The surface this nanobody covers, on a recombinase zinc beta ribbon domain-containing protein from the Parcubacteria group, spans a helix rich in charged side chains and neighbouring strands and loops that display aromatic and aliphatic ones.

Target: MKREVKIKDQINKIDKGVAYWNIKIEKMQKRVQAEIQKLEDEKTTLEMKLSTLKKARSKRCKHNGKIIKRYNARSDASFEYFLICAKCDQWIGSQRFDGSVKCLVSLTEKQLE

Starting nanobody: EVQLVESGGGTVQPGGSLRLSCEVSGTGFIILGMGWDRQAPGKQRELVATINTGGLIYYADSVKGRFAISRDKDKNTVYLEMNNLKPEDTAVYYCDVPYRSVRTGRYYYSWGQGTQVTVSS

Predicted structure:
Amino acid sequence: MKREVKIKDQINKIDKGVAYWNIKIEKMQKRVQAEIQKLEDEKTTLEMKLSTLKKARSKRCKHNGKIIKRYNARSDASFEYFLICAKCDQWIGSQRFDGSVKCLVSLTEKQLE
Amino acid sequence: EVQLVESGGGTVQPGGSLRLSCEVSGTGFIILGMGWDRQAPGKQRELVATINTGGLIYYADSVKGRFAISRDKDKNTVYLEMNNLKPEDTAVYYCDVPYRSVRTGRYYYSWGQGTQVTVSS
Repeated sequence: MKREVKIKDQINKIDKGVAYWNIKIEKMQKRVQAEIQKLEDEKTTLEMKLSTLKKARSKRCKHNGKIIKRYNARSDASFEYFLICAKCDQWIGSQRFDGSVKCLVSLTEKQLE
Repeated sequence: EVQLVESGGGTVQPGGSLRLSCEVSGTGFIILGMGWDRQAPGKQRELVATINTGGLIYYADSVKGRFAISRDKDKNTVYLEMNNLKPEDTAVYYCDVPYRSVRTGRYYYSWGQGTQVTVSS
């Protein structure tokens, strides 16, 4: 009787301790997520500043250098690449896997290799 | 997430005109350009016209001199003025937006559900 009550009281204290730490975990998870969101917001701001600087450069760009190809990441996409000018970072067309292109500027065969 | 709202389709007689509109909204991406594809029944989808953020423009040969693409930077809206329409222009027209995700850096095309353009006598 007395010993059983003592054991039940100890179990109850343990249960309260577990509940306390679960609440701390949830609060810590919220803080971590908030810090990650702050970093992602800062990255977005910097990416937009970089885009603005590259727009000014794109008016002067002749697009006569290296072309960066990026795979279209859409899961239902056609078989094609985005063509990005390495000098000004502008999207300047697409190339299908069969080699055909739709370009906003004239590109050489060497640039499309 | 990129969200697209297309409008302006309809039925016209040959020689007629239509103006398509597409408004792009959402956060977390950098728009690379805006344009229009079309797909006629039983045919492959084709790029009709596109404009990039630097103002460079592409037109398919079949529409040069008849269609004009333009963009309203303040509204993230692209327009396609279609003039001297022909029966072969009959198709579903899709707003087509190449963009890059800020979070992942990956590149995507996005397009909407389309708007029907019918040219018939």

All structures and effects on binding here are computed predictions, not measurements. Residues are numbered sequentially along each chain, not by an antibody scheme. Each candidate mutates one nanobody residue in the template, the best design so far, which changes only when a mutation improves on it.

Is Y107->I predicted to improve on the template?

Result: No, a large step backward. In CDR3, Y107 lies against target R70, F82 and I84 and shares a backbone hydrogen bond with target A73. With isoleucine, no reliable binding pose emerges; its branching near the backbone may fit this patch poorly.

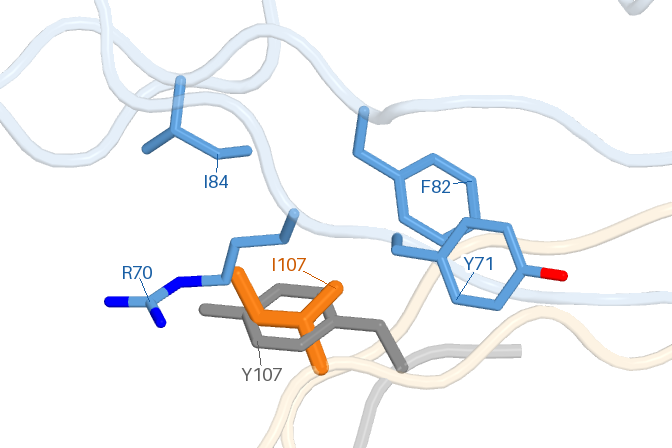
Y107->I, with the old side chain gray, the new one orange, and target R70, Y71, F82 and I84 blue. Throughout, dashed lines are the polar contacts of just the one model drawn; the description keeps to bonds found in a majority of the models.

How does G54->K rate for predicted binding?

Result: Harmful, most likely. The backbone of G54, in CDR2, hydrogen-bonds to target Q90. The lysine candidate cannot be placed confidently, perhaps because nearby target K55 and K59 repel its positive charge.

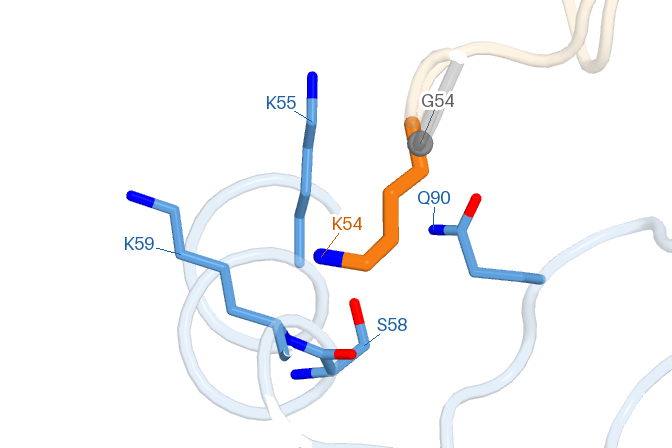
G54->K beside target K55, S58, K59 and Q90.

Should we expect T53->S to change binding or leave it intact?

Result: Leave it intact, as modelled. Serine keeps this CDR2 residue's hydroxyl and its hydrogen bond to target Q90, although binder N52 loses its own bond to that glutamine.

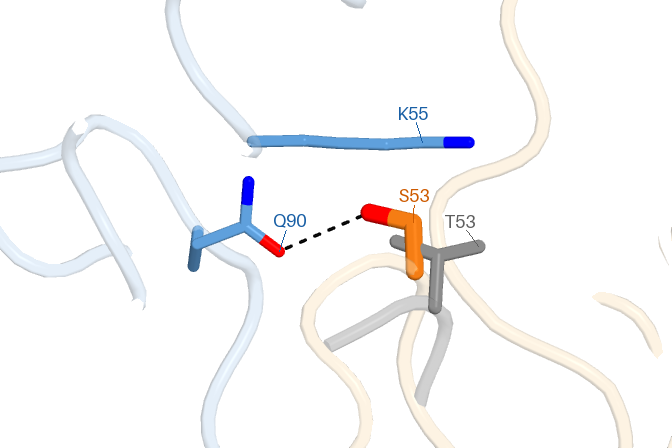
T53->S near target K55 and Q90.

Is N52->I estimated to improve, impair or maintain binding?

Result: Likely impairs. In CDR2, N52 hydrogen-bonds to target Q90 and the W91 backbone while touching W91 and L104. Isoleucine only rests against Q90 and W91, and CDR3 contacts shift. Since the previous candidate tolerates losing the Q90 bond, the backbone bond is probably the costlier loss.

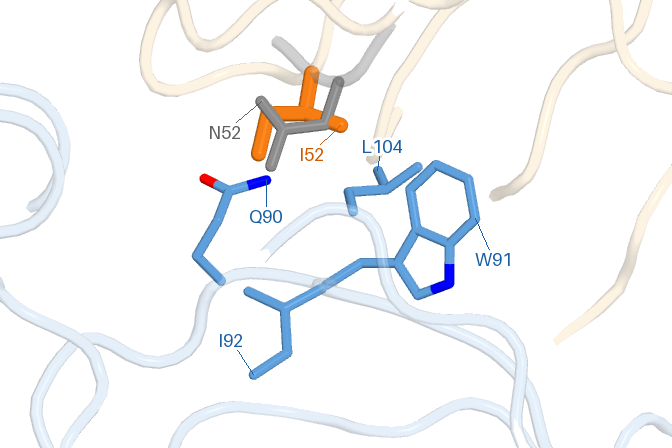
N52->I among target Q90, W91, I92 and L104.

Is G33->L a predicted improvement on the template?

Result: No, a long step backward. G33, in CDR1, only grazes target W91, and leucine leaves the nanobody without a dependable pose. There may be no room for a bulky side chain.

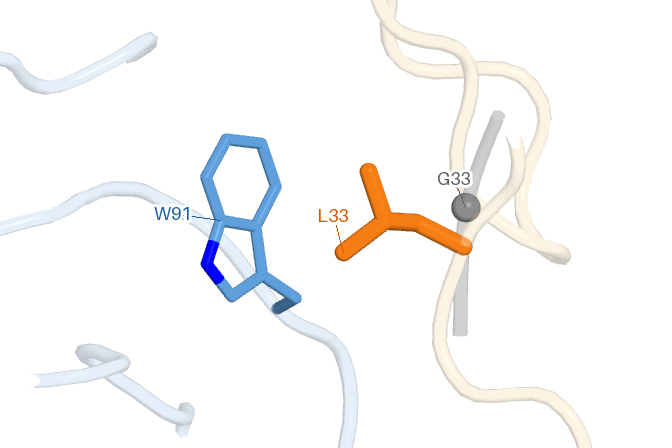
G33->L next to target W91.

How should the computed effect of T53->L be rated?

Result: Neutral, most likely. Leucine gives up the hydrogen bond to target Q90 and merely brushes S51, K55 and Q90, suggesting that this bond contributes little.

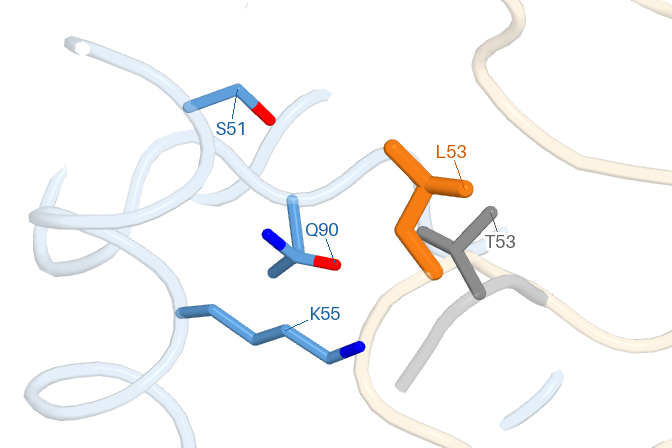
T53->L with target S51, K55 and Q90.

Is L32->M expected to alter binding?

Result: No, predicted binding stays intact. At this CDR1 position, methionine meets target F82 and W91 as leucine does, so either hydrophobic chain appears to suit these rings.

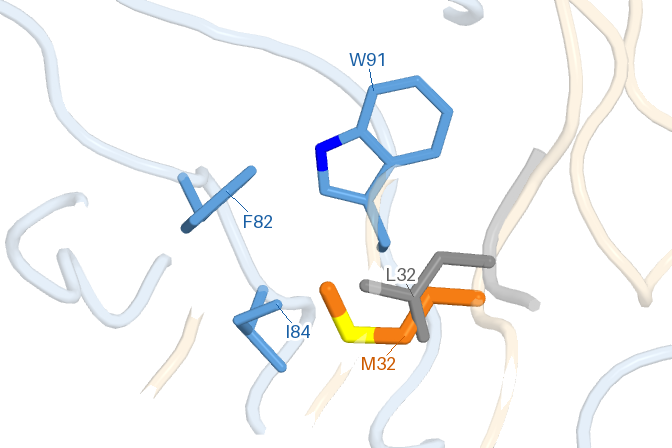
L32->M beside target F82, I84 and W91.

Does P98->N improve, impair or maintain modelled binding?

Result: Likely maintains. Asparagine retains the CDR3 proline's contacts with target F82 and W91, while some packing elsewhere shifts. The rigid proline ring seems dispensable.

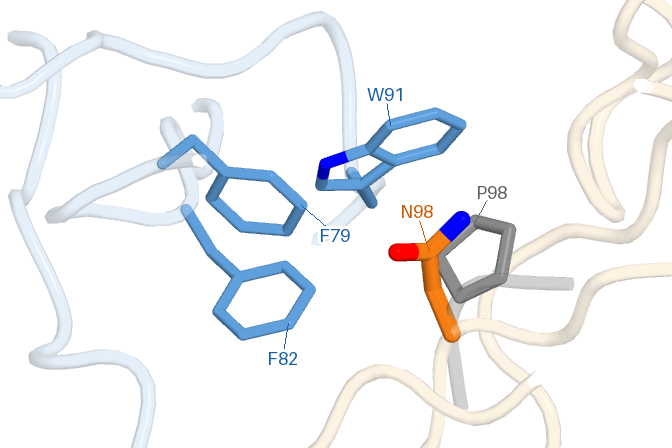
P98->N near target F79, F82 and W91.

Is Y107->K predicted to beat the template?

Result: No, a major step backward. Tyrosine's packing against target R70, F82 and I84 gives way to an uncertain pose. A positive charge plausibly sits badly beside an arginine and hydrophobic side chains.

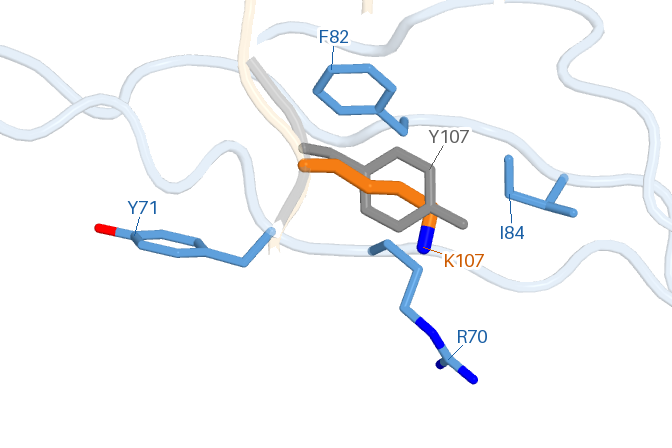
Y107->K with target R70, Y71, F82 and I84.

How does G54->I rate in the predictions?

Result: Beneficial, most likely. Where glycine offers a backbone hydrogen bond to target Q90, isoleucine nestles against S58, K59 and Q90. Binder Y58 also gains contact with target L104, while binder N52 loses its bond to Q90 and binder Y109 leaves W91. Added packing without lysine's charge may explain the gain. G54->I enters the template.

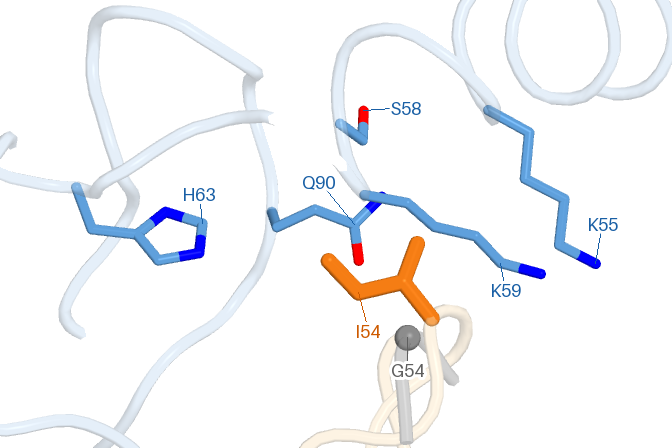
G54->I among target K55, S58, K59, H63 and Q90.

Should we expect Y58->D to change binding?

Result: Yes, for the worse, by prediction. Y58, in CDR2, leans on target K102 and L104. Aspartate forms a salt bridge with K102 and still touches L104, but that ion pair apparently cannot replace a broad aromatic face.

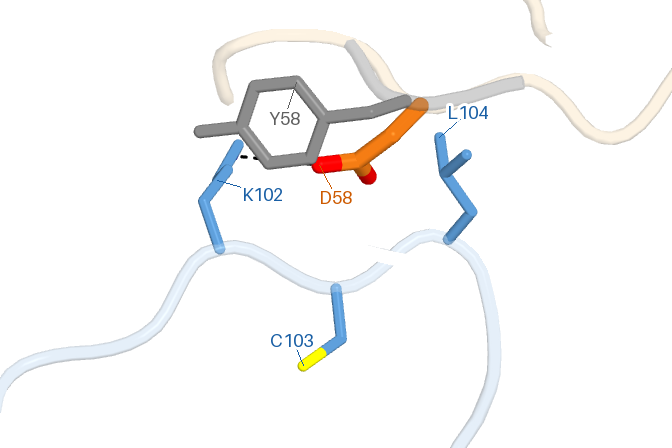
Y58->D beside target K102, C103 and L104.

Is Y107->L estimated to improve, impair or maintain binding?

Result: Likely maintains. Leucine loses target I84 but keeps R70, F82 and the backbone bond to A73, and binder G105 gains a backbone hydrogen bond to R70. Being uncharged and branched farther out, leucine may mimic tyrosine better than lysine or isoleucine, though those candidates come from an earlier template.

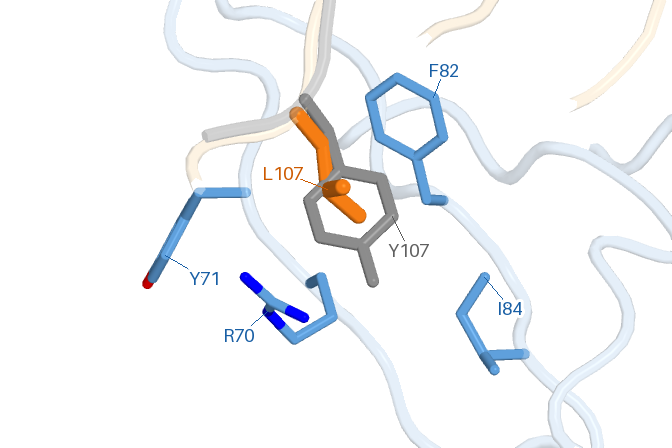
Y107->L near target R70, Y71, F82 and I84.

Is V102->E predicted to improve on the template?

Result: No, a step backward. In CDR3, V102 sits against target K43 and T44, its backbone hydrogen-bonded to K43. Glutamate holds no lasting contact; binder R100 also loses its salt bridge to target E47, and binder R103 its contact with E40. Repulsion from those target glutamates may push the loop away.

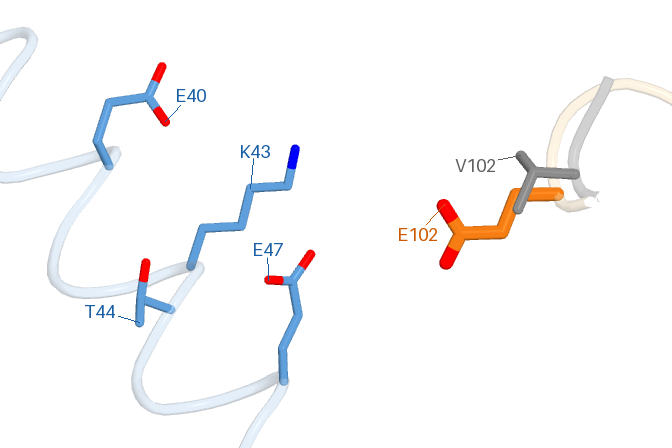
V102->E with target E40, K43, T44 and E47.

How does Y109->N rate for computed binding?

Result: Beneficial, most likely. This CDR3 tyrosine touches target N72 and F82. Asparagine instead hydrogen-bonds to N72 and contacts F79, keeping the backbone bond to target R74. A small amide may better match this largely polar loop, even though binder L32 loses contact with target F82. Y109->N joins G54->I in the template.

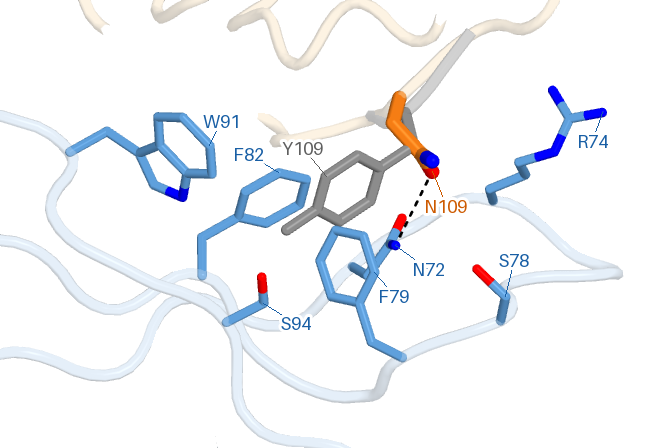
Y109->N among target N72, R74, F79 and F82.

On this template, is T53->L expected to change binding?

Result: No, it should remain intact. Leucine again trades the hydrogen bond to target Q90 for glancing contacts, and binder Y107 loses touch with target I84 at no evident cost.

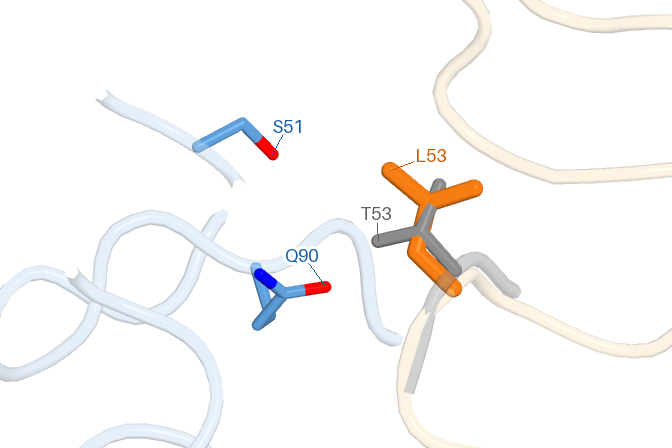
T53->L beside target S51 and Q90.

Does G33->I improve, impair or maintain predicted binding?

Result: Likely impairs, severely. Glycine's light touch on target W91 is replaced by no trustworthy pose at all. As with leucine, crowding is a plausible cause, though the loop may also need glycine's backbone freedom.

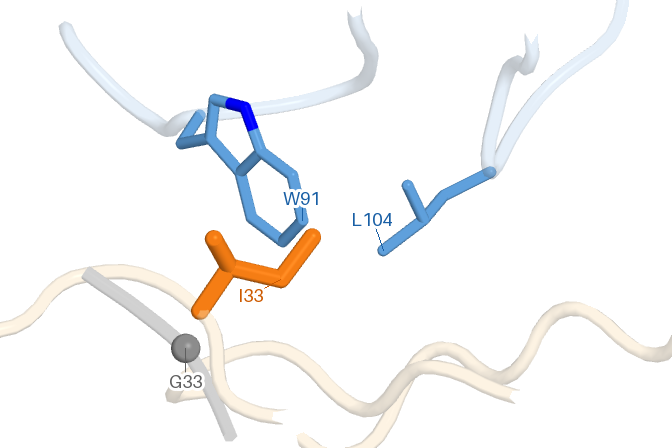
G33->I laid onto the template's pose, with target W91 and L104.

Is T50->I a predicted improvement?

Result: No, roughly equal. T50, in CDR2, contacts target W91 and L104. Isoleucine, similarly branched, keeps only W91, which seems sufficient.

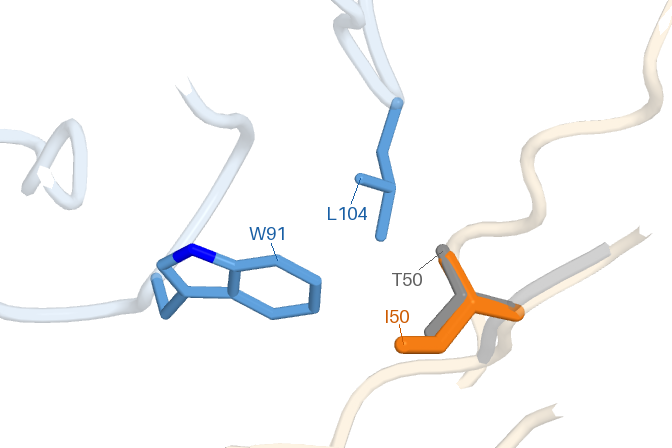
T50->I near target W91 and L104.

How does T53->S rate for modelled binding on this template?

Result: Neutral, most likely. This time serine loses the hydrogen bond and only skims target K55 and Q90, further evidence that the bond is optional.

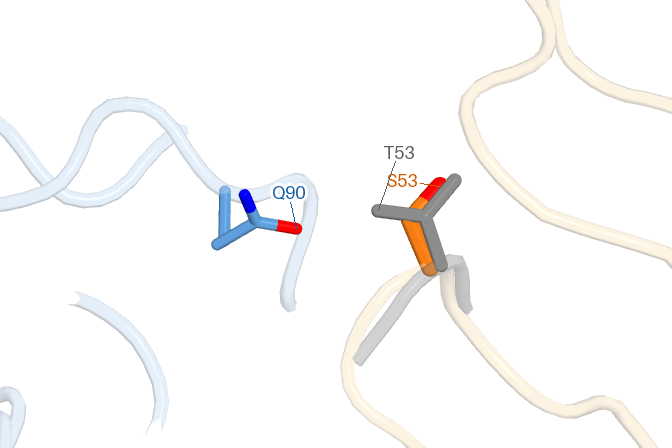
T53->S next to target Q90.

Should we expect I54->H to change binding or leave it intact?

Result: Change it for the worse, as computed. Histidine contacts target K55 and Q90 but abandons S58 and K59, and the hydrogen bond to Q90 passes from binder T53 to N52. A flat, polar ring probably fits against the helix less snugly than isoleucine.

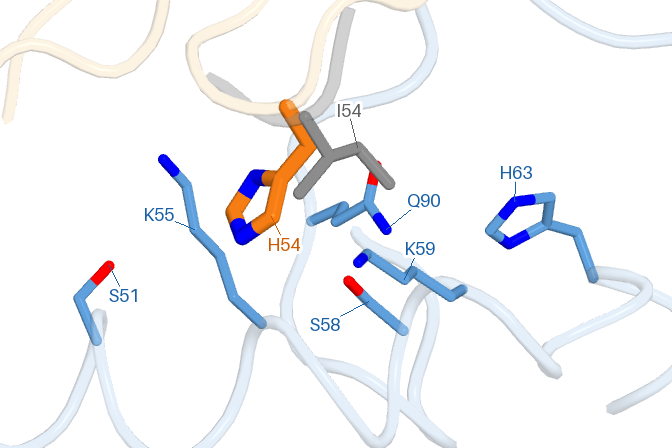
I54->H among target K55, S58, K59 and Q90.

The best design overall is G54->I/Y109->N. It is predicted to bind far better than the starting nanobody, with moderate confidence in the modelled interface.

Final nanobody: EVQLVESGGGTVQPGGSLRLSCEVSGTGFIILGMGWDRQAPGKQRELVATINTIGLIYYADSVKGRFAISRDKDKNTVYLEMNNLKPEDTAVYYCDVPYRSVRTGRYYNSWGQGTQVTVSS

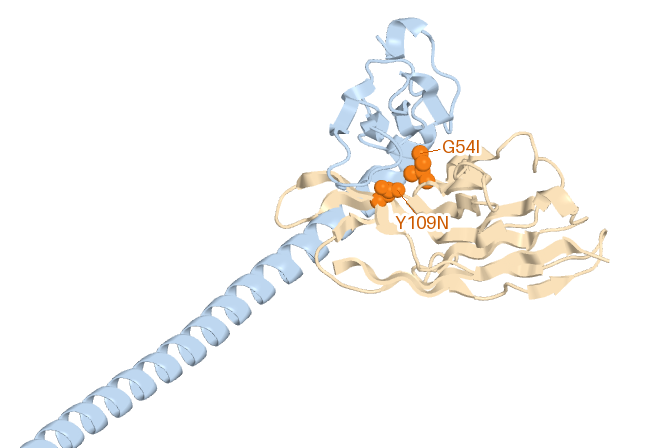
The final complex, with the target pale blue, the nanobody pale orange and the side chains of G54->I/Y109->N as orange spheres.

Against this target, the predictions favor an aliphatic side chain at binder position 54, packed against target S58, K59 and Q90, and a small amide at 109 to bond with target N72. They also favor keeping the binder's G33 beside target W91, N52 for its bond to the W91 backbone, aromatic Y58 over target K102 and L104, V102 against the helix, and tyrosine or leucine at 107 against target R70 and F82. Binder positions 32, 50, 53 and 98 tolerate the substitutions tried, without gain.

The predictions argue most strongly against bulk at binder position 33 and isoleucine or lysine at 107. They also disfavor isoleucine at 52, lysine or histidine at 54, and the acidic side chains tried at 58 and 102, even with a target lysine close by.